# Tuning a nanobody against bacterial dihydrofolate reductase

The target is a bacterial dihydrofolate reductase: MQISLIVAFTQNRVIGKNNQMPWHLPRDLAWFKRNTLNKPVIMGRKTFESIGRPLPNRSNIVLSRQPFVYEGVQWADSLQTALEFCRAAEEVMIIGGGELFKQSLPLADKLYLTEIQTALEGDTFFPEIDLDQWKIAEEEIVPADEKNAYACRFMVLEKIR

The starting binder is a nanobody: QWQLVESGGGLVQAGGSLRLSCTASGFTIGDYDVGWYRQTAGNEREWVAFIERDGETYYADSVKGRFTISRDNAKNTVYLQMNSLKPEDTAVYYCAAKRGLFSSGLHWGQGTPVTVSS

This is the structural model for those sequences.
Amino acid sequence: MQISLIVAFTQNRVIGKNNQMPWHLPRDLAWFKRNTLNKPVIMGRKTFESIGRPLPNRSNIVLSRQPFVYEGVQWADSLQTALEFCRAAEEVMIIGGGELFKQSLPLADKLYLTEIQTALEGDTFFPEIDLDQWKIAEEEIVPADEKNAYACRFMVLEKIR
Amino acid sequence: QWQLVESGGGLVQAGGSLRLSCTASGFTIGDYDVGWYRQTAGNEREWVAFIERDGETYYADSVKGRFTISRDNAKNTVYLQMNSLKPEDTAVYYCAAKRGLFSSGLHWGQGTPVTVSS
Repeated sequence: MQISLIVAFTQNRVIGKNNQMPWHLPRDLAWFKRNTLNKPVIMGRKTFESIGRPLPNRSNIVLSRQPFVYEGVQWADSLQTALEFCRAAEEVMIIGGGELFKQSLPLADKLYLTEIQTALEGDTFFPEIDLDQWKIAEEEIVPADEKNAYACRFMVLEKIR
Repeated sequence: QWQLVESGGGLVQAGGSLRLSCTASGFTIGDYDVGWYRQTAGNEREWVAFIERDGETYYADSVKGRFTISRDNAKNTVYLQMNSLKPEDTAVYYCAAKRGLFSSGLHWGQGTPVTVSS
């Protein structure tokens, strides 16, 4: 089973401000949907509350210390429990938030990264990664347009070894 | 001022229908994804239906086939058509507008109560 992280962050590594993304980029949302569809997704409770509904056509697993009952969601009290629920899957997608990214990055086999070509104020950040441990498998730079205020660099990184 | 106002709730017999309305003022609802949620006493709000600004719709399994979400951008309004109502559909119904998937830009209305009698 591959463990993958998917995240969008700014040039100054911001992933959030006040429990939300401080941007709206439909192109990044399409990338997110395309790469998570038909795969299990694991998220923290605050991330689920920010989304406000289960993501359709994906198994939704929500991490929380307290039991969590919600239609369309499977609750787990730890990352290890959540990963056990996904053991039959070929790939599991960890979608945030910042604490879950920090906890799961050492376990990750693959990273789906969107680098947003701007700097923004924020209070939550994506950790620095050691690029000597990662191979760039895919990369695309897409310019800003009428509906997407910032250019984006989309990357897929695979763990070396 | 940014407001959402729900209307159309009330008392209805099981098997009956209601149409809820969510009307925005102070902003253009067509620029937002909109969801309907419901809450029973002592429980958290649960998602019911969702419509994206591009028109794509999604439903909770408990209401699929019975409820239909739609929008009329000219009236700045989103609707929830509720058919084949059951006593378990009894709740306060709220609409909420979001700019994006992970945004906390949920603008909540005051809620409209729906009671389904057996």

Residues are numbered sequentially along each chain, not by an antibody scheme. Every structure and outcome here is predicted, and nothing comes from a binding measurement.

The nanobody's CDR3 loop rests on a hydrophobic patch formed by target M21, L29, F32, I51 and L55. Its CDR2 loop meets the target's positively charged K33 and R53, while its framework lies against target G52 through P54. Both chains start with an R53, so watch which is meant. Each variant is built on the best design so far, the current lead.

## R99K/F102L

In CDR3, R99 lies against target H24, and F102 nestles among target M21, F32, T47 and I51. Is R99K/F102L predicted to harm or help the complex?

Harm it. No reliable pose emerges, so contacts cannot explain the result.

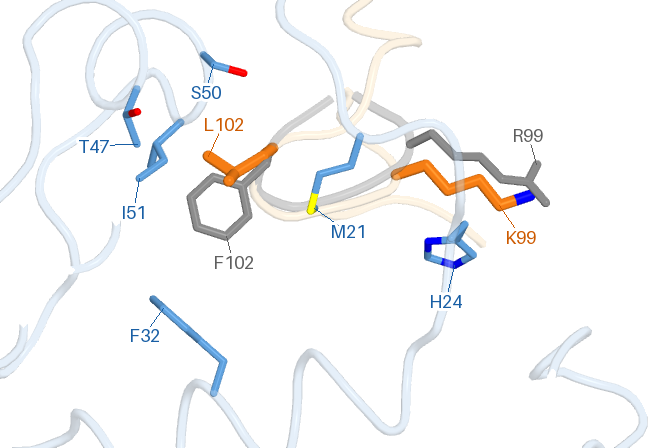
R99K/F102L near target H24, F32 and I51, with old side chains gray, new ones orange and target residues blue. In every panel, a dashed line is a polar contact in that particular model; the discussion ignores those that don't recur across predictions.

## Y58W/L101N

Y58 in CDR2 rests on target P56, while L101 in CDR3 touches target L29, F32, I51 and L55. Does Y58W/L101N improve predicted affinity?

No, it drops. W58 still meets P56, but N101 keeps only L55. A polar amide probably suits this greasy patch poorly, though the tryptophan may contribute.

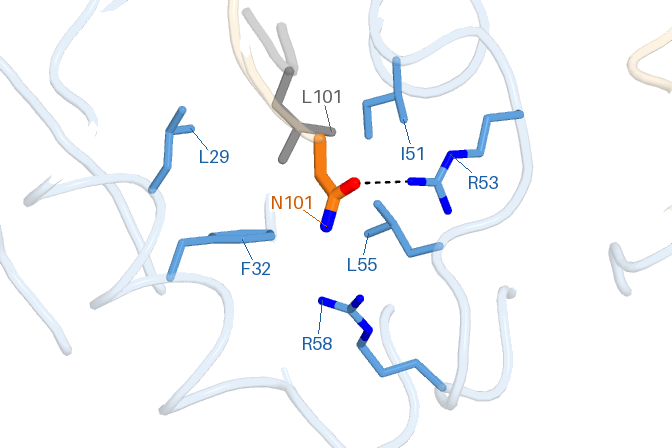
L101N among target L29, F32, I51 and L55.

## L101R/F102L/S104I

Binder L101 and F102 cover the hydrophobic patch, and nearby S104 hydrogen-bonds to target Q20. Is L101R/F102L/S104I expected to bind worse?

Yes, worse. R101 forms a salt bridge with target D28, L102 reaches target I95, and I104 trades Q20 for target S50 through G52. The bridge may not repay the cost of putting a charge in hydrophobic surroundings.

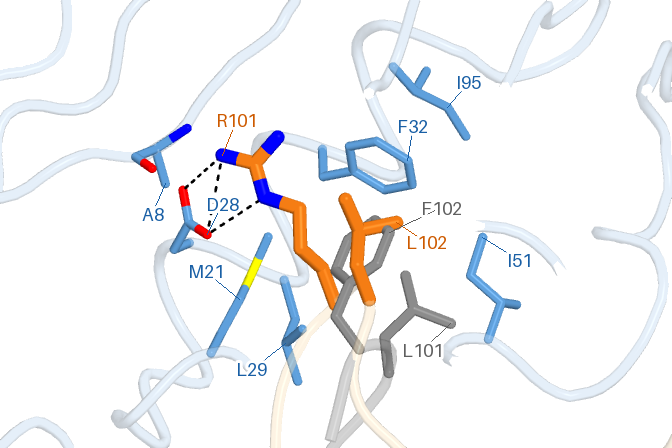
L101R/F102L with target M21, D28, F32 and I95.

## Y58F/R99Y

Binder Y58 sits on target P56, and binder R99 holds target H24 through packing and a backbone hydrogen bond. Which way does predicted affinity move with Y58F/R99Y?

Upward, making this the current lead. Both new residues keep those contacts, and binder R53 now leans on H24 too. Tyrosine may suit the histidine ring better than arginine does, but neither change can be credited alone.

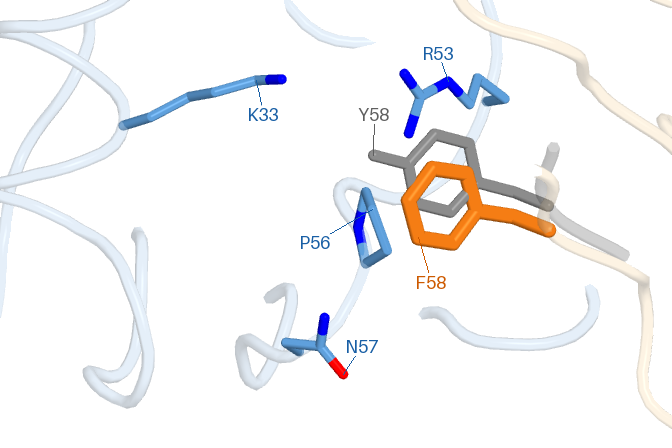
Y58F beside target P56 and N57.

## R53N/Y99H/L101M

Binder R53, in CDR2, hydrogen-bonds to target H24, which Y99 also touches. The lead's L101 meets target L29 and F32. Should we expect R53N/Y99H/L101M to help or hurt?

The prediction is that it hurts. H99 keeps H24 and M101 finds hydrophobic partners, but N53 has no lasting contact, which may be part of the cost.

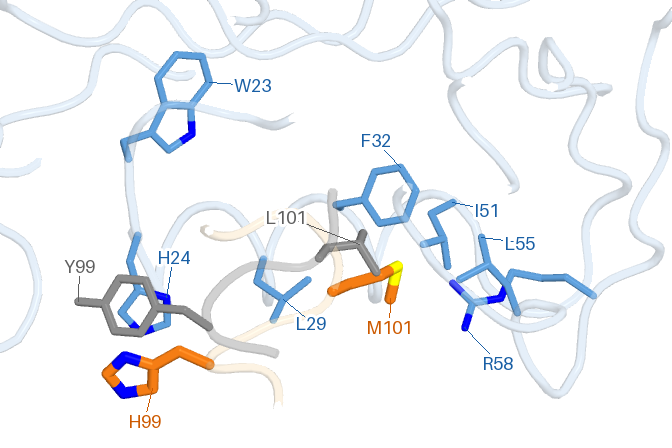
Y99H/L101M with target H24, F32, I51 and L55.

## L101R/F102Y

Between them, binder L101 and F102 contact target L29, F32, T47 and I51. Does L101R/F102Y raise the computed affinity?

No, it falls. R101 reaches target D28 and T114, and Y102 hydrogen-bonds to the backbone of target I95. The binder also shifts, losing framework bonds to target G52 and R45. Burying polar groups plausibly costs more than their new bonds return.

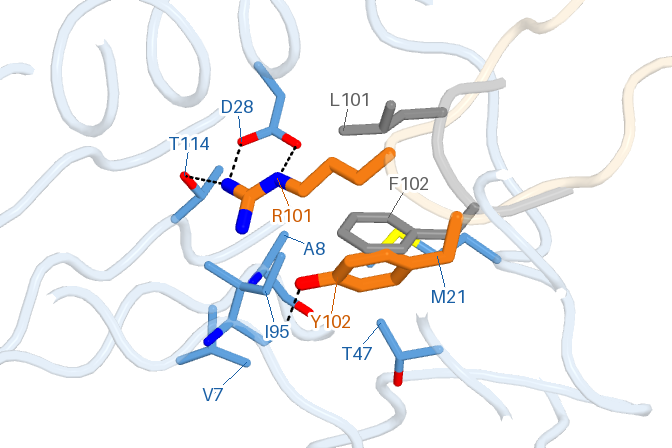
L101R/F102Y with target D28, I95 and T114.

## K98Y/G100R/S104T

In CDR3, K98 hydrogen-bonds to the backbone of target S50 and I51, G100 grazes target W23, and S104 bonds to target Q20. Is K98Y/G100R/S104T predicted to bind worse?

Yes, far worse. R100 pairs with target D28, but Y98 and T104 lose their predecessors' hydrogen bonds and the binder moves. Those losses, or arginine's bulk in place of glycine, could be responsible.

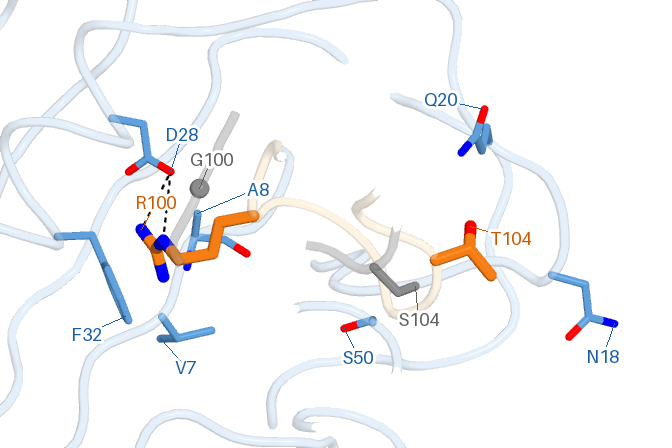
G100R/S104T near target Q20, D28 and F32, with the old binder laid onto the new pose.

## R53F

Binder R53 both hydrogen-bonds to target H24 and lies against it. Where does R53F take the modelled affinity?

Essentially nowhere, so the lead keeps its arginine. F53 leaves H24 for target L29, A30 and K33, while framework links to target R45 and Y70 disappear. The gains and losses may roughly cancel.

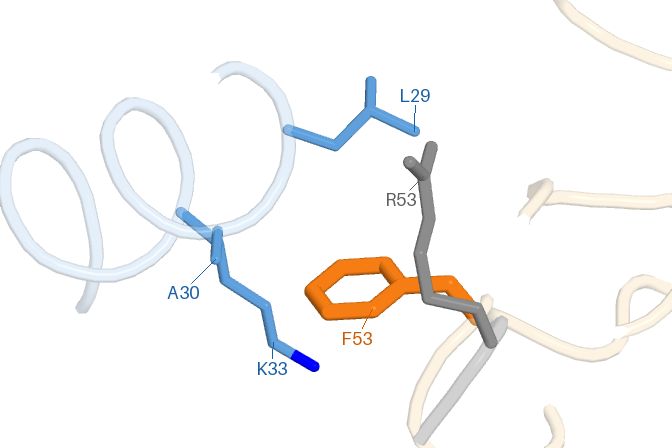
Binder R53F beside target L29, A30 and K33, with the old binder superimposed on the new pose.

## E52N/Y99R/G100S

E52 in CDR2 forms salt bridges with target K33 and R53. Binder Y99 touches target H24, and G100 brushes target W23. Is E52N/Y99R/G100S helpful or harmful in the prediction?

Very harmful, and it leaves no dependable pose to inspect. Removing the acid between two positive target residues is a plausible cause, but it is not tested alone.

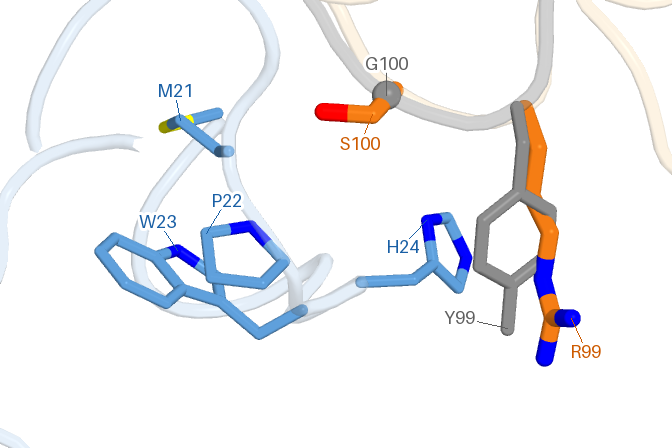
Y99R/G100S beside target M21 through H24.

## R53E

This change reverses the charge of binder R53, a partner of target H24. Does R53E improve the expected affinity?

No, it declines. Glutamate finds no stable partner, and the framework loses its links to target R45 and Y70. Unlike phenylalanine, it seems to offer no packing to make up for H24.

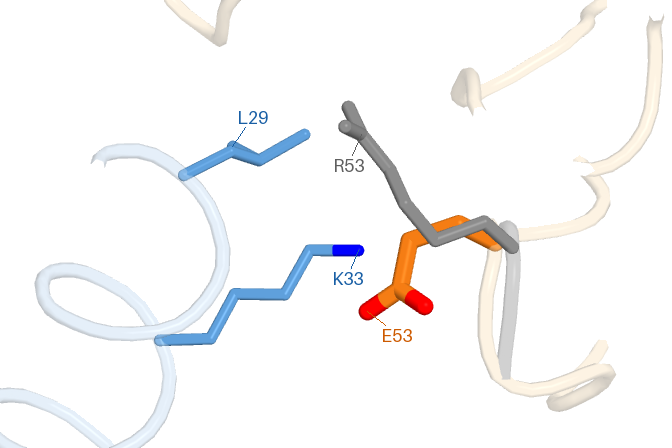
Binder R53E near target L29 and K33, with the old binder overlaid on the new pose.

## R53T

Here a short, neutral side chain replaces the binder arginine that reaches target H24. Is R53T predicted to weaken binding?

Yes. T53 makes no consistent contact, probably because it is too short. Salt bridges gained elsewhere, to target K33 and K147, apparently do not compensate.

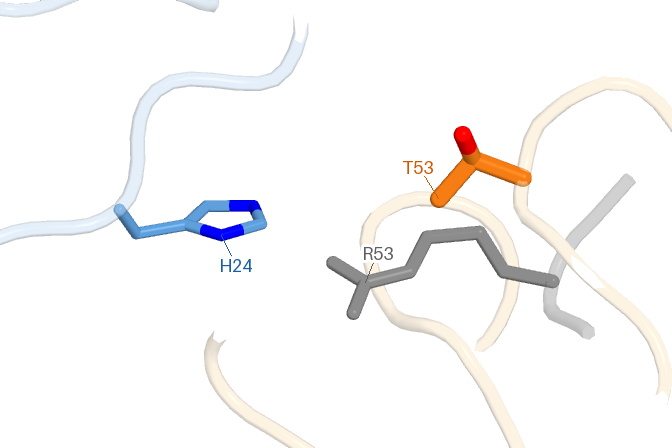
Binder R53T with target H24.

## L101I/F102Q/S104Y

Binder L101 and F102 share target F32 in the hydrophobic patch, and S104 bonds to target Q20. In which direction does L101I/F102Q/S104Y move predicted affinity?

Downward, with a shift in pose. I101 stays on the patch, but Q102 exchanges its predecessor's packing for a hydrogen bond to the backbone of target I95. Y104 touches Q20 without bonding to it. Lost hydrophobic contact at 102 is one likely factor.

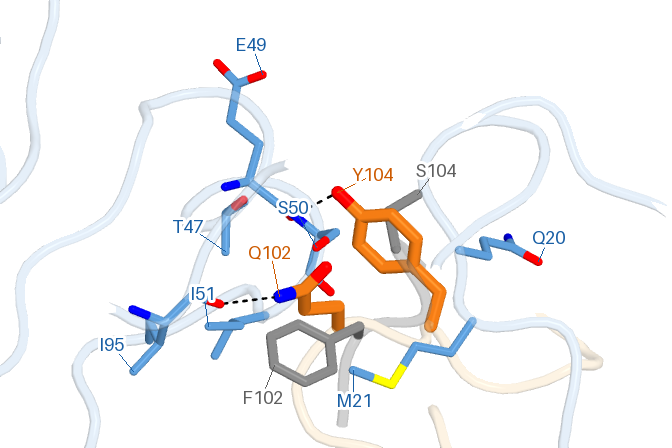
F102Q/S104Y with target Q20, T47, I51 and I95.

## Y99R/L101V/S104T

Binder Y99 meets target H24, L101 meets target L29 and F32, and S104 bonds to target Q20. Does Y99R/L101V/S104T help or harm the modelled complex?

It harms it. T104 preserves the Q20 bond, but R99 lacks the backbone bond to H24, and V101 touches only target I51. Valine may be too short to span the patch.

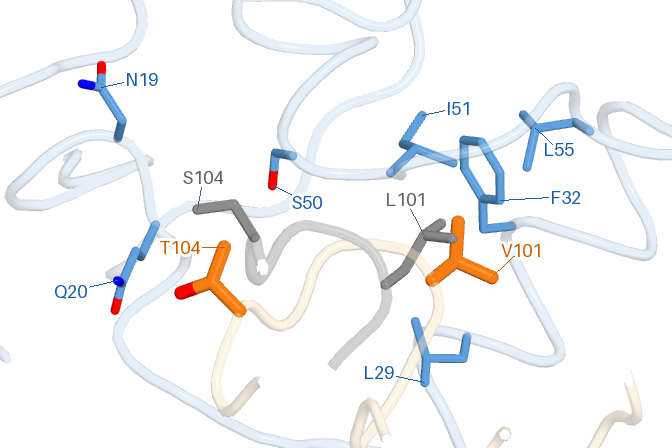
L101V/S104T with target Q20, L29, F32 and I51.

## G100S/L101Y/F102P

In CDR3, G100 skims target W23, L101 contacts target L29 and F32, and F102 contacts target F32, T47 and I51. Does G100S/L101Y/F102P improve predicted affinity?

Yes, greatly, and these changes join Y58F/R99Y in the current lead. S100 hydrogen-bonds to target W23 and D28. Y101 spans target L29, F32, I51 and L55 and hydrogen-bonds to target R53. P102 retains T47, I51 and a backbone bond to target S50.

The pose shifts, bringing binder W2 onto target H24 and binder D31 onto target P26 and K147. Tyrosine seems to supply both hydrophobic coverage and a useful polar tip, and proline may stiffen the loop, but the three contributions cannot be separated.

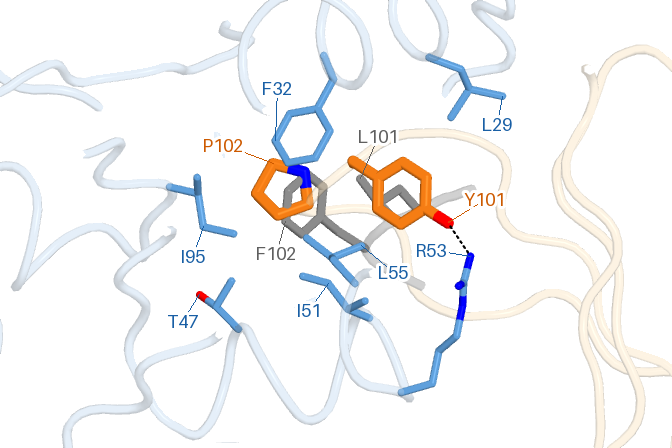
L101Y/F102P with target L29, F32, T47, I51 and R53.

## T28Y/E56T

T28 in CDR1 has no regular target partner, while E56 in CDR2 forms a salt bridge with target K33. Is T28Y/E56T expected to bind worse?

Yes, much worse. Y28 only brushes target K147, T56 loses K33, and a bridge from binder D33 to target R53 also disappears. Lost charge pairing is the likeliest explanation, although Y28 may share the blame.

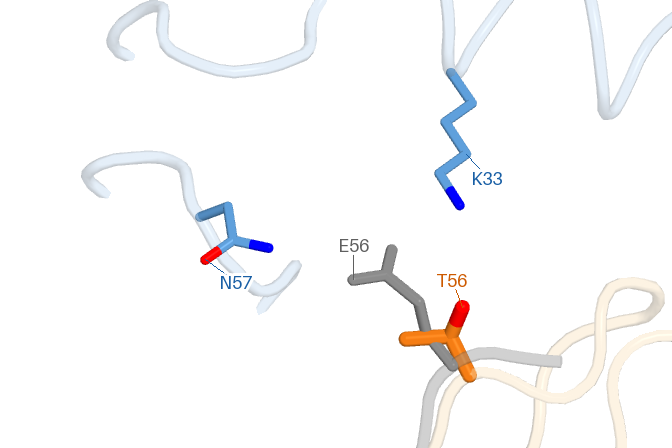
E56T near target K33 and N57.

## R53F alongside G100S/L101Y/F102P

In the current lead, binder R53 makes only glancing contact with target P26, L29 and A30. Which way does R53F move the computed affinity here?

Upward, and the change is kept. F53 settles against target L29, A30 and K33, while binder Y99 moves from target H24 to P22. The same change was neutral earlier, perhaps because arginine then had a hydrogen bond to give up.

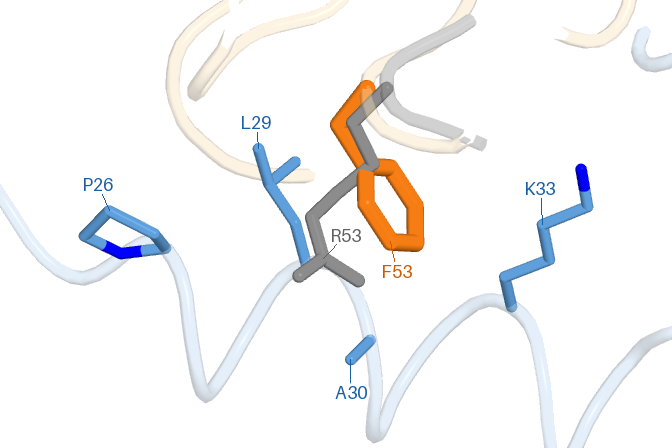
Binder R53F with target P26, L29, A30 and K33.

## The final design

The best design overall carries R53F/Y58F/R99Y/G100S/L101Y/F102P: QWQLVESGGGLVQAGGSLRLSCTASGFTIGDYDVGWYRQTAGNEREWVAFIEFDGETFYADSVKGRFTISRDNAKNTVYLQMNSLKPEDTAVYYCAAKYSYPSSGLHWGQGTPVTVSS

It is predicted to bind far better than the start, with a confidently modelled interface.

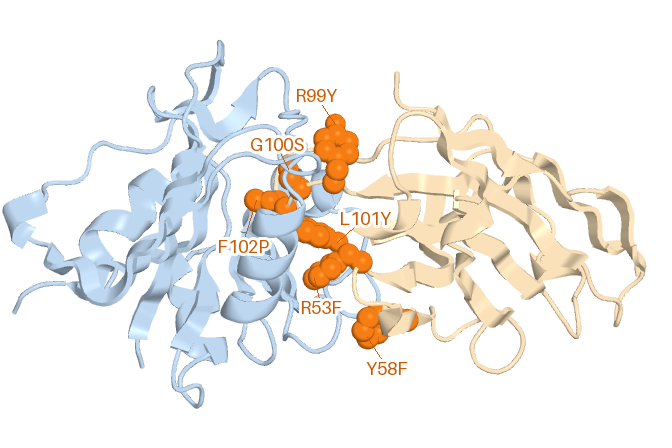
The final complex, with the target pale blue, the binder pale orange and the changed side chains as orange spheres.

## What this target wants

The predictions favor a CDR3 that covers the hydrophobic patch and hydrogen-bonds around it. The best combination places serine at 100 beside target W23, tyrosine at 101 across target L29, F32, I51 and L55, and proline at 102 against target T47 and I51. Binder K98 adds hydrogen bonds to target S50.

Around that core, they favor acids facing the target's positive charges: binder E52, D54 and E56 toward target K33, binder D33 and E52 toward target R53, and binder D31 toward target K147. Aromatic rings at binder 58 and 99 are favored as a pair, and phenylalanine at 53 helps once CDR3 is remodelled. Framework Y37 and W47 supply further packing along target G52 through P54.

The predictions disfavor variants with arginine at binder 100 or 101, even though it reaches target D28. They also disfavor those that shorten 101, make 102 polar, remove K98, E52 or E56, or leave 53 without a partner. Most of this evidence comes from combined changes, so these are patterns to avoid more than verdicts on single residues.